# Mutating a nanobody against the chaperone HypC/HupF

The target, the Corynebacterium hydrogenase assembly chaperone HypC/HupF: MCFGVPGKIIEVTAGPLPTGRVQYNAIASEPVKECSLMYLPEAEVGDYVLVQNKIAVTLMNEDEATECIEELRKNNLLDELPN

The starting nanobody: QVQLQESGGGLVMTGGSLRLSCAVSGRSSGRYFMAWFRQAPGKEREFVSGMSRNGSRTYSADSVKDRFTISRDKTKNTVYLQMNSLKPEDTAVYYCAAASRYTAGLGYLEEQYDYWGQGTQVTVSS

The site centres on target strand V57–M60, flanked by a loop carrying Y39–E42 and an acidic helix carrying D63, E64 and E67. Below, target residues are labelled as such and all others are the nanobody's. Numbering is sequential along each chain, not by an antibody scheme.

All structures and binding outcomes here are predicted, not measured. Each variant is compared with its parent, the best design so far.

## S28→N/N54→D/A104→V

Q: What does one mutation in each CDR do?

A: Predicted binding is stronger, and this variant becomes the parent. V104 keeps alanine's backbone hydrogen bond with target V57 and extends its packing from target Y39 to L40 and V57, plausibly filling a hydrophobic patch. N28 newly grazes target D63, while D54 still brushes target E42 but no longer E44. No single mutation can be credited.

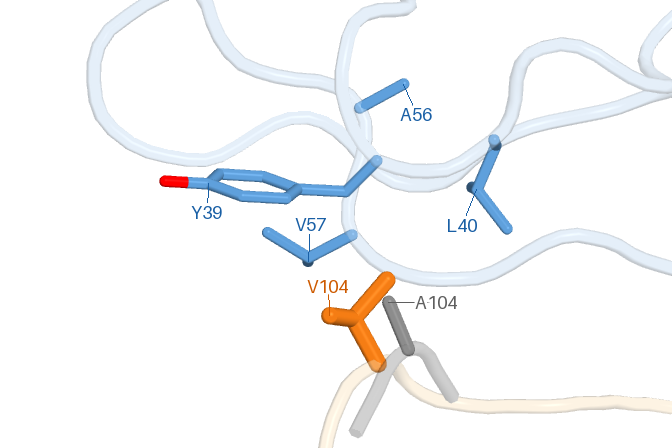
A104→V with target Y39, L40, A56 and V57, showing the old side chain in gray, the new in orange and target residues in blue. Dashes in these pictures mark polar contacts in a single prediction; the text follows the consensus of the predictions, so the two can differ.

## R31→K/Y32→N

Q: How do these neighbouring CDR1 mutations fare?

A: They are predicted to improve binding, and both are kept. R31's salt bridge with target D47 gives way to a faint contact between K31 and target N61. Neither residue at 32 steadily touches the target. These contacts do not explain the gain.

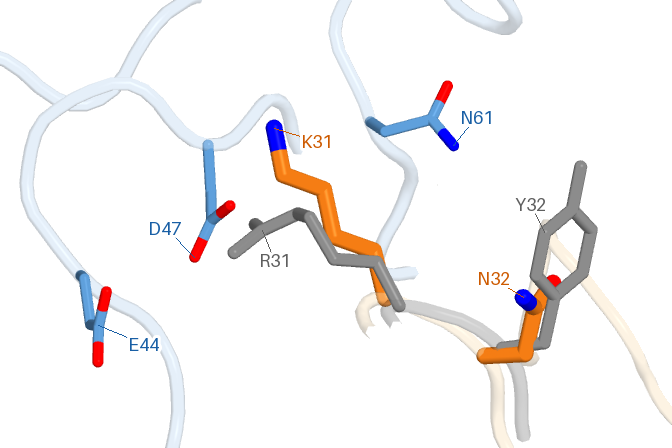
R31→K/Y32→N with target E44, D47 and N61.

## N28→S/F33→M

Q: What if serine returns at 28 and methionine replaces F33?

A: Predicted binding is far weaker, so the parent stays. There, N28 hydrogen-bonds to target D63 and F33 rests against target E42 and L59. The variant cannot be placed reliably. Losing the amide, the flat ring or both could be responsible.

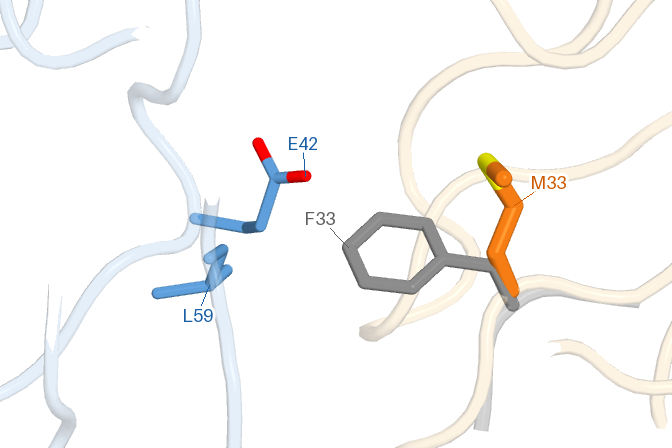
F33→M laid onto the parent's pose, with target E42 and L59.

## S52→G

Q: What follows from removing this small CDR2 side chain?

A: The predicted effect is negative, and S52 stays. Serine and glycine both only skim target E42, so contacts offer no explanation. Glycine may loosen the loop.

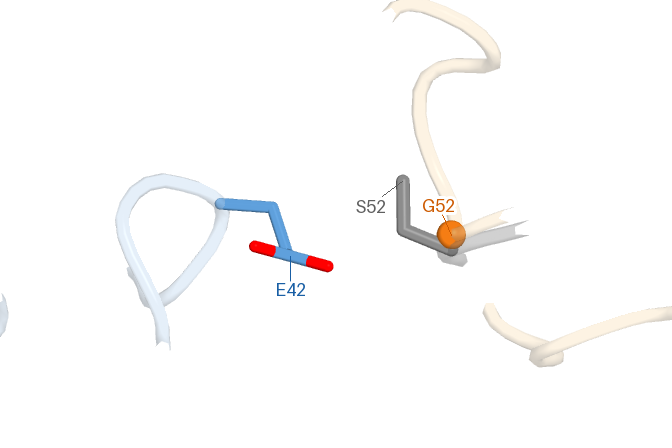
S52→G with target E42.

## R27→Q

Q: How does glutamine compare with arginine in CDR1?

A: The variant is predicted to bind more weakly and is dropped. R27's salt bridge with target D63 becomes a hydrogen bond, suggesting that this carboxylate prefers a positive partner to a neutral one.

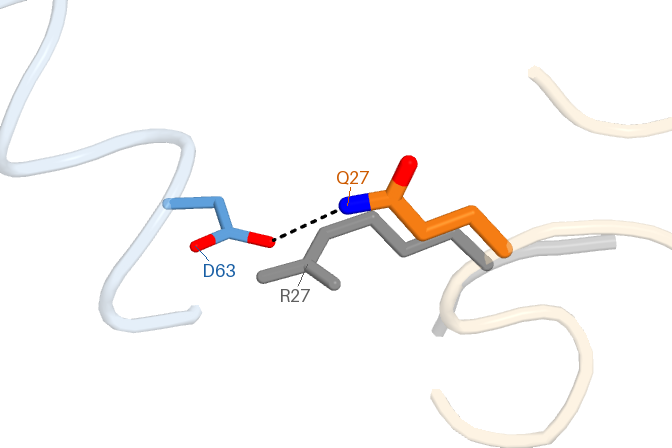
R27→Q with target D63.

## R53→H/V104→L

Q: What happens with histidine in CDR2 and leucine in CDR3?

A: The pair is predicted to impair binding greatly and is discarded. R53's salt bridge with target D47 and packing against target L59 disappear, while H53 and S52 settle against target E42. L104 keeps its contacts with target Y39 and V57 but loses L40. Shorter, mostly neutral histidine probably replaces arginine poorly, though leucine's shape may also contribute.

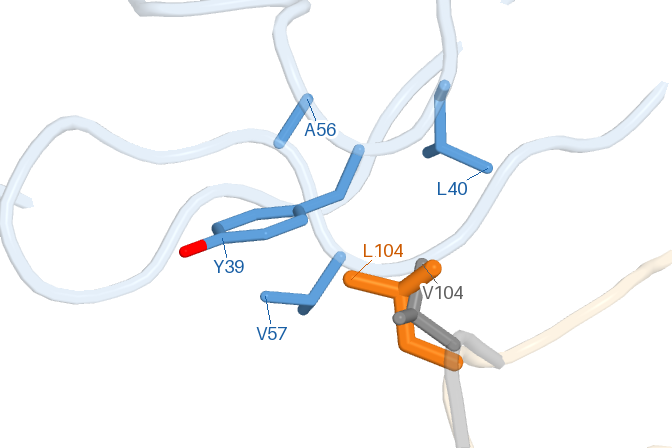
V104→L with target Y39, L40, A56 and V57.

## T103→V

Q: What does exchanging a hydroxyl for a methyl do in CDR3?

A: Predicted binding is much weaker, so T103 remains. Threonine hydrogen-bonds to target T58, whereas valine finds no lasting contact. The pose shifts, and R101 loses its salt bridge with target E64. Since threonine and valine are similar in size, the hydroxyl probably helps position the loop.

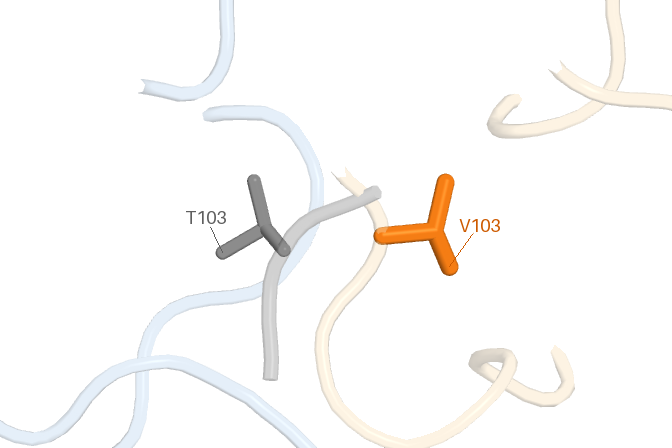
T103→V, with the parent laid onto the new pose and no target residue near enough to draw.

## Y102→Q

Q: How does an amide fare in place of this CDR3 ring?

A: It is predicted to diminish binding sharply and is not kept. The backbone hydrogen bond with target L59 survives, but packing against target L40 is lost. A new backbone bond between S100 and target N61 apparently cannot make up for the ring's nonpolar surface.

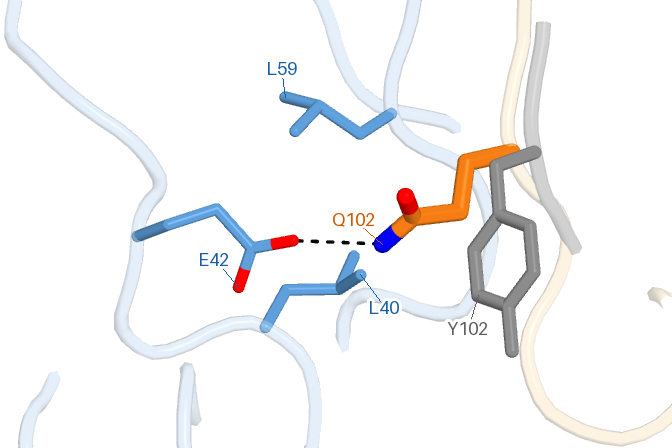
Y102→Q with target L40, E42 and L59.

## R101→G

Q: What if this CDR3 arginine becomes glycine?

A: The predicted effect is strongly negative, and R101 stays. Arginine lies against target T58 and M60 and forms a salt bridge with target E64. The variant has no dependable pose, plausibly because glycine removes both charge and packing while adding flexibility.

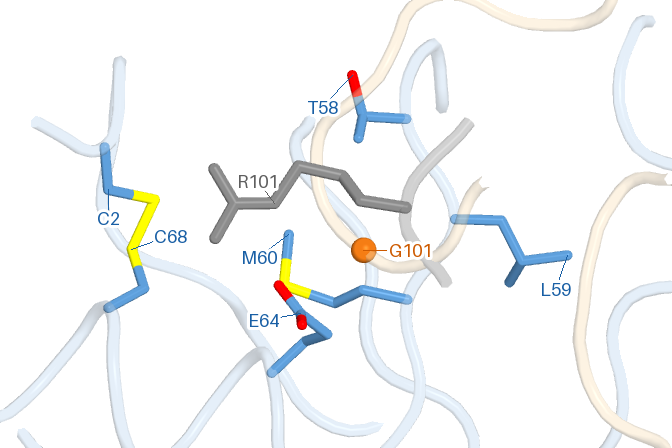
R101→G laid onto the parent's pose, with target C2, T58, L59, M60, E64 and C68.

## D114→N

Q: What does neutralizing an aspartate late in CDR3 do?

A: It is predicted to boost binding, and N114 joins the parent. D114 has no steady target contact, while N114 lightly touches target E64. Reduced repulsion near the acidic helix is a likely reason.

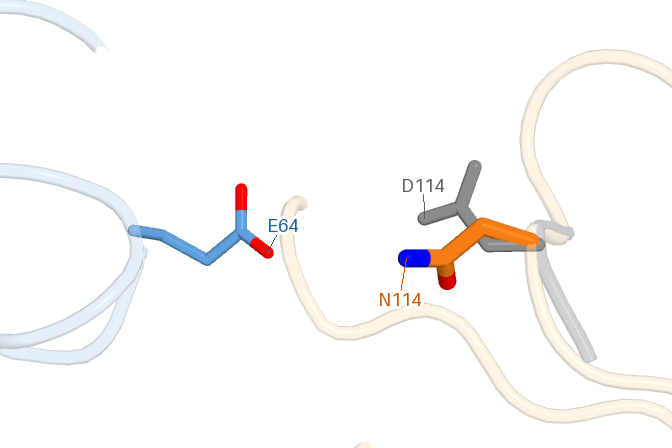
D114→N with target E64.

## L106→E

Q: How does trading a CDR3 leucine for an acid turn out?

A: Predicted binding is about the same, and the parent keeps L106. Neither side chain steadily engages the target, which may explain the tolerance.

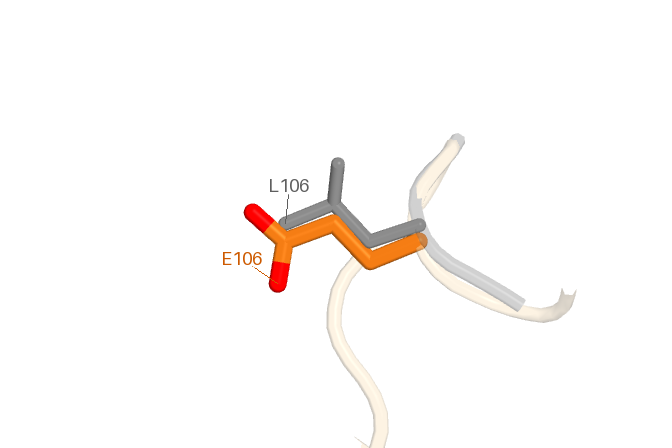
L106→E, with no target residue close enough to show.

## S52→M/R53→S/Y102→R

Q: What comes of this combination across CDR2 and CDR3?

A: The variant is predicted to bind far more weakly and is set aside. No convincing complex emerges. In the parent, S52 grazes target E42, R53 engages target D47 and L59, and Y102 covers target L40. The loss fits earlier results at 53 and 102 but cannot be assigned to one mutation.

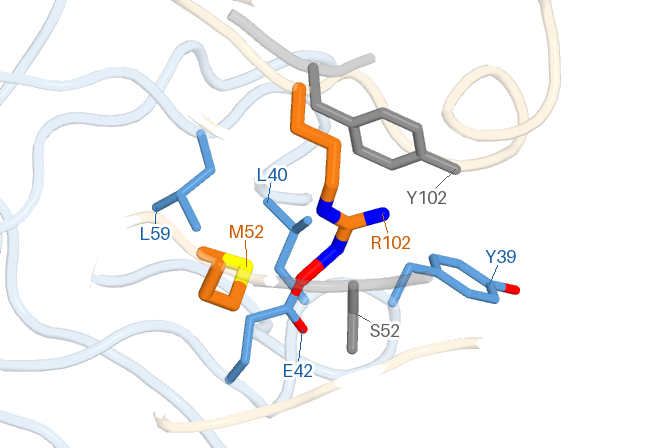
Y102→R and S52→M with target Y39, L40, E42 and L59.

## G107→E

Q: What if glutamate replaces this CDR3 glycine?

A: The variant is predicted to bind more tightly and becomes the parent. Neither residue holds a target contact, so the effect may be indirect, perhaps through loop shape. N28 now packs against target N61, and R53 and D54 against target E42, while F33 loses its packing with target E42 and L59.

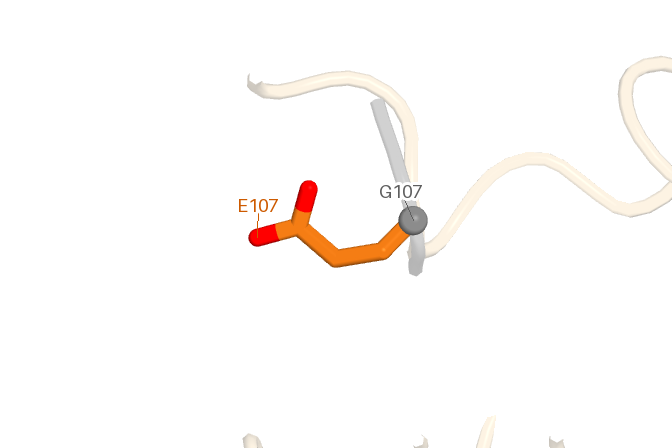
G107→E, with no target residue within drawing range.

## R53→K/S100→W/T103→L

Q: How does lysine in CDR2 fare alongside two bulkier CDR3 residues?

A: Predicted binding is far weaker, and the parent stands. The variant yields no trustworthy pose. Tryptophan and leucine remove the hydroxyls of S100 and T103, residues that hydrogen-bond to target E64 and T58 respectively, and may crowd the interface. Lysine keeps R53's charge but may reach target D47 less well. Their separate effects are unknown.

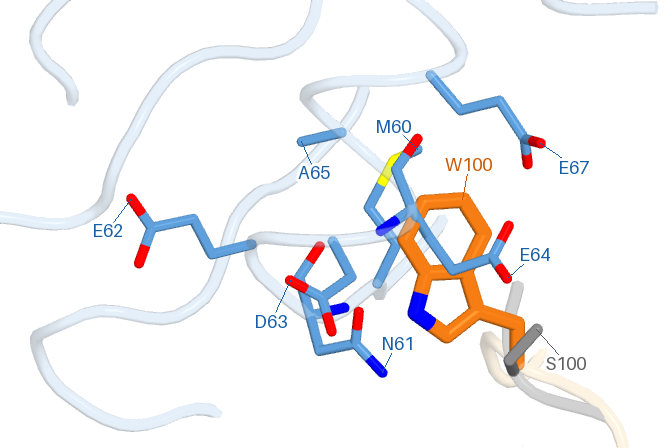
S100→W laid onto the parent's pose, with target residues including M60, N61, E64 and E67.

## R57→P

Q: What does proline do at this CDR2 position?

A: It is predicted to impair binding severely, so R57 is retained. Arginine packs against target P41 and forms a salt bridge with target E42, while proline makes no stable contact. Packing of N28 on target N61 and R53 on target E42 also disappears. Lost charge and a constrained backbone may both matter.

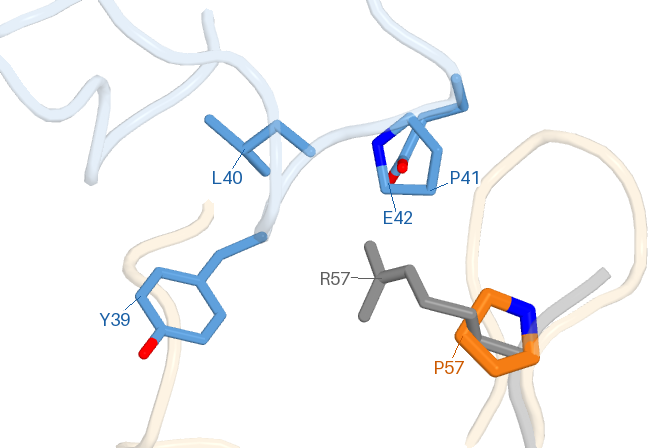
R57→P with target Y39, L40, P41 and E42.

## R53→P

Q: How does proline fare at 53?

A: The predicted effect is strongly negative, and the parent is unchanged. P53 still lies against target E42 but lacks arginine's salt bridge with target D47 and packing against target L59. N28 also loses its packing with target N61. Arginine's reach and charge appear important, although proline may distort the loop too.

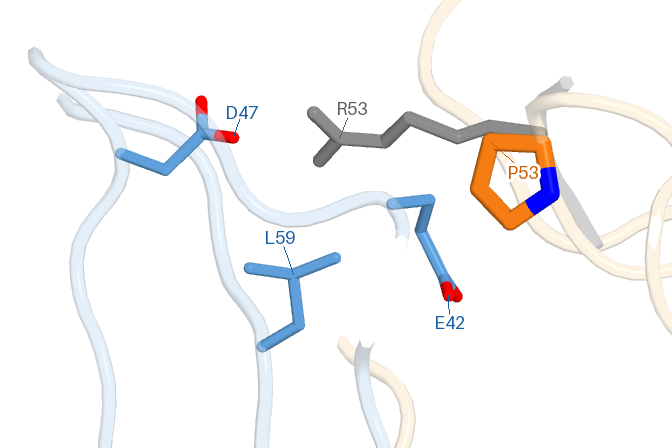
R53→P with target E42, D47 and L59.

## What this target wants from a binder

The best design carries S28→N/R31→K/Y32→N/N54→D/A104→V/G107→E/D114→N. Its predicted binding is far stronger than the starting nanobody's, and its interface is modelled with confidence.

Its sequence: QVQLQESGGGLVMTGGSLRLSCAVSGRNSGKNFMAWFRQAPGKEREFVSGMSRDGSRTYSADSVKDRFTISRDKTKNTVYLQMNSLKPEDTAVYYCAAASRYTVGLEYLEEQYNYWGQGTQVTVSS

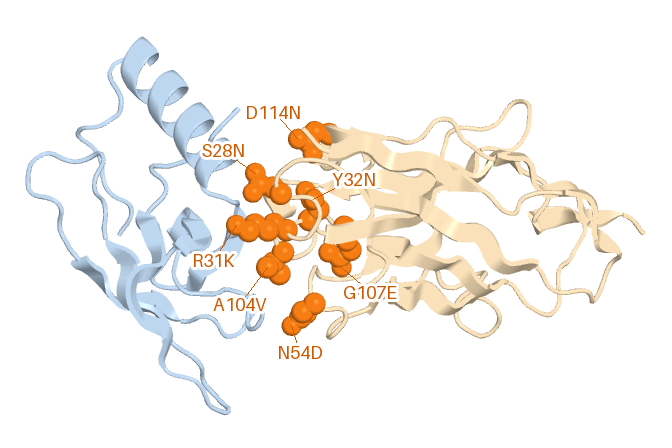
The final complex, with the target pale blue, the nanobody pale orange and mutated side chains as orange spheres.

The predictions favor a CDR3 that pairs with the target strand, through backbone bonds from Y102 to target L59 and from V104 to target V57. They favor an aromatic ring at 102 against target L40 and a small hydroxyl residue at 103 for target T58. Valine at 104 covers target Y39, L40 and V57, while S100 and N28 hydrogen-bond to target E64 and D63 respectively, though none of these three positions is varied alone.

Around this core, the predictions favor arginines facing acids: R27 with target D63, R53 with target D47, R57 with target E42, and R101 with target E64 and E67. Charge preference is local, since neutral asparagine outperforms aspartate at 114, yet glutamate is tolerated at 106 and favored at 107, where it makes no steady target contact.

For stronger predicted binding, avoid replacing those four arginines, removing the ring at 102 or the hydroxyl at 103, and introducing glycine at 52 or 101 or proline at 53 or 57.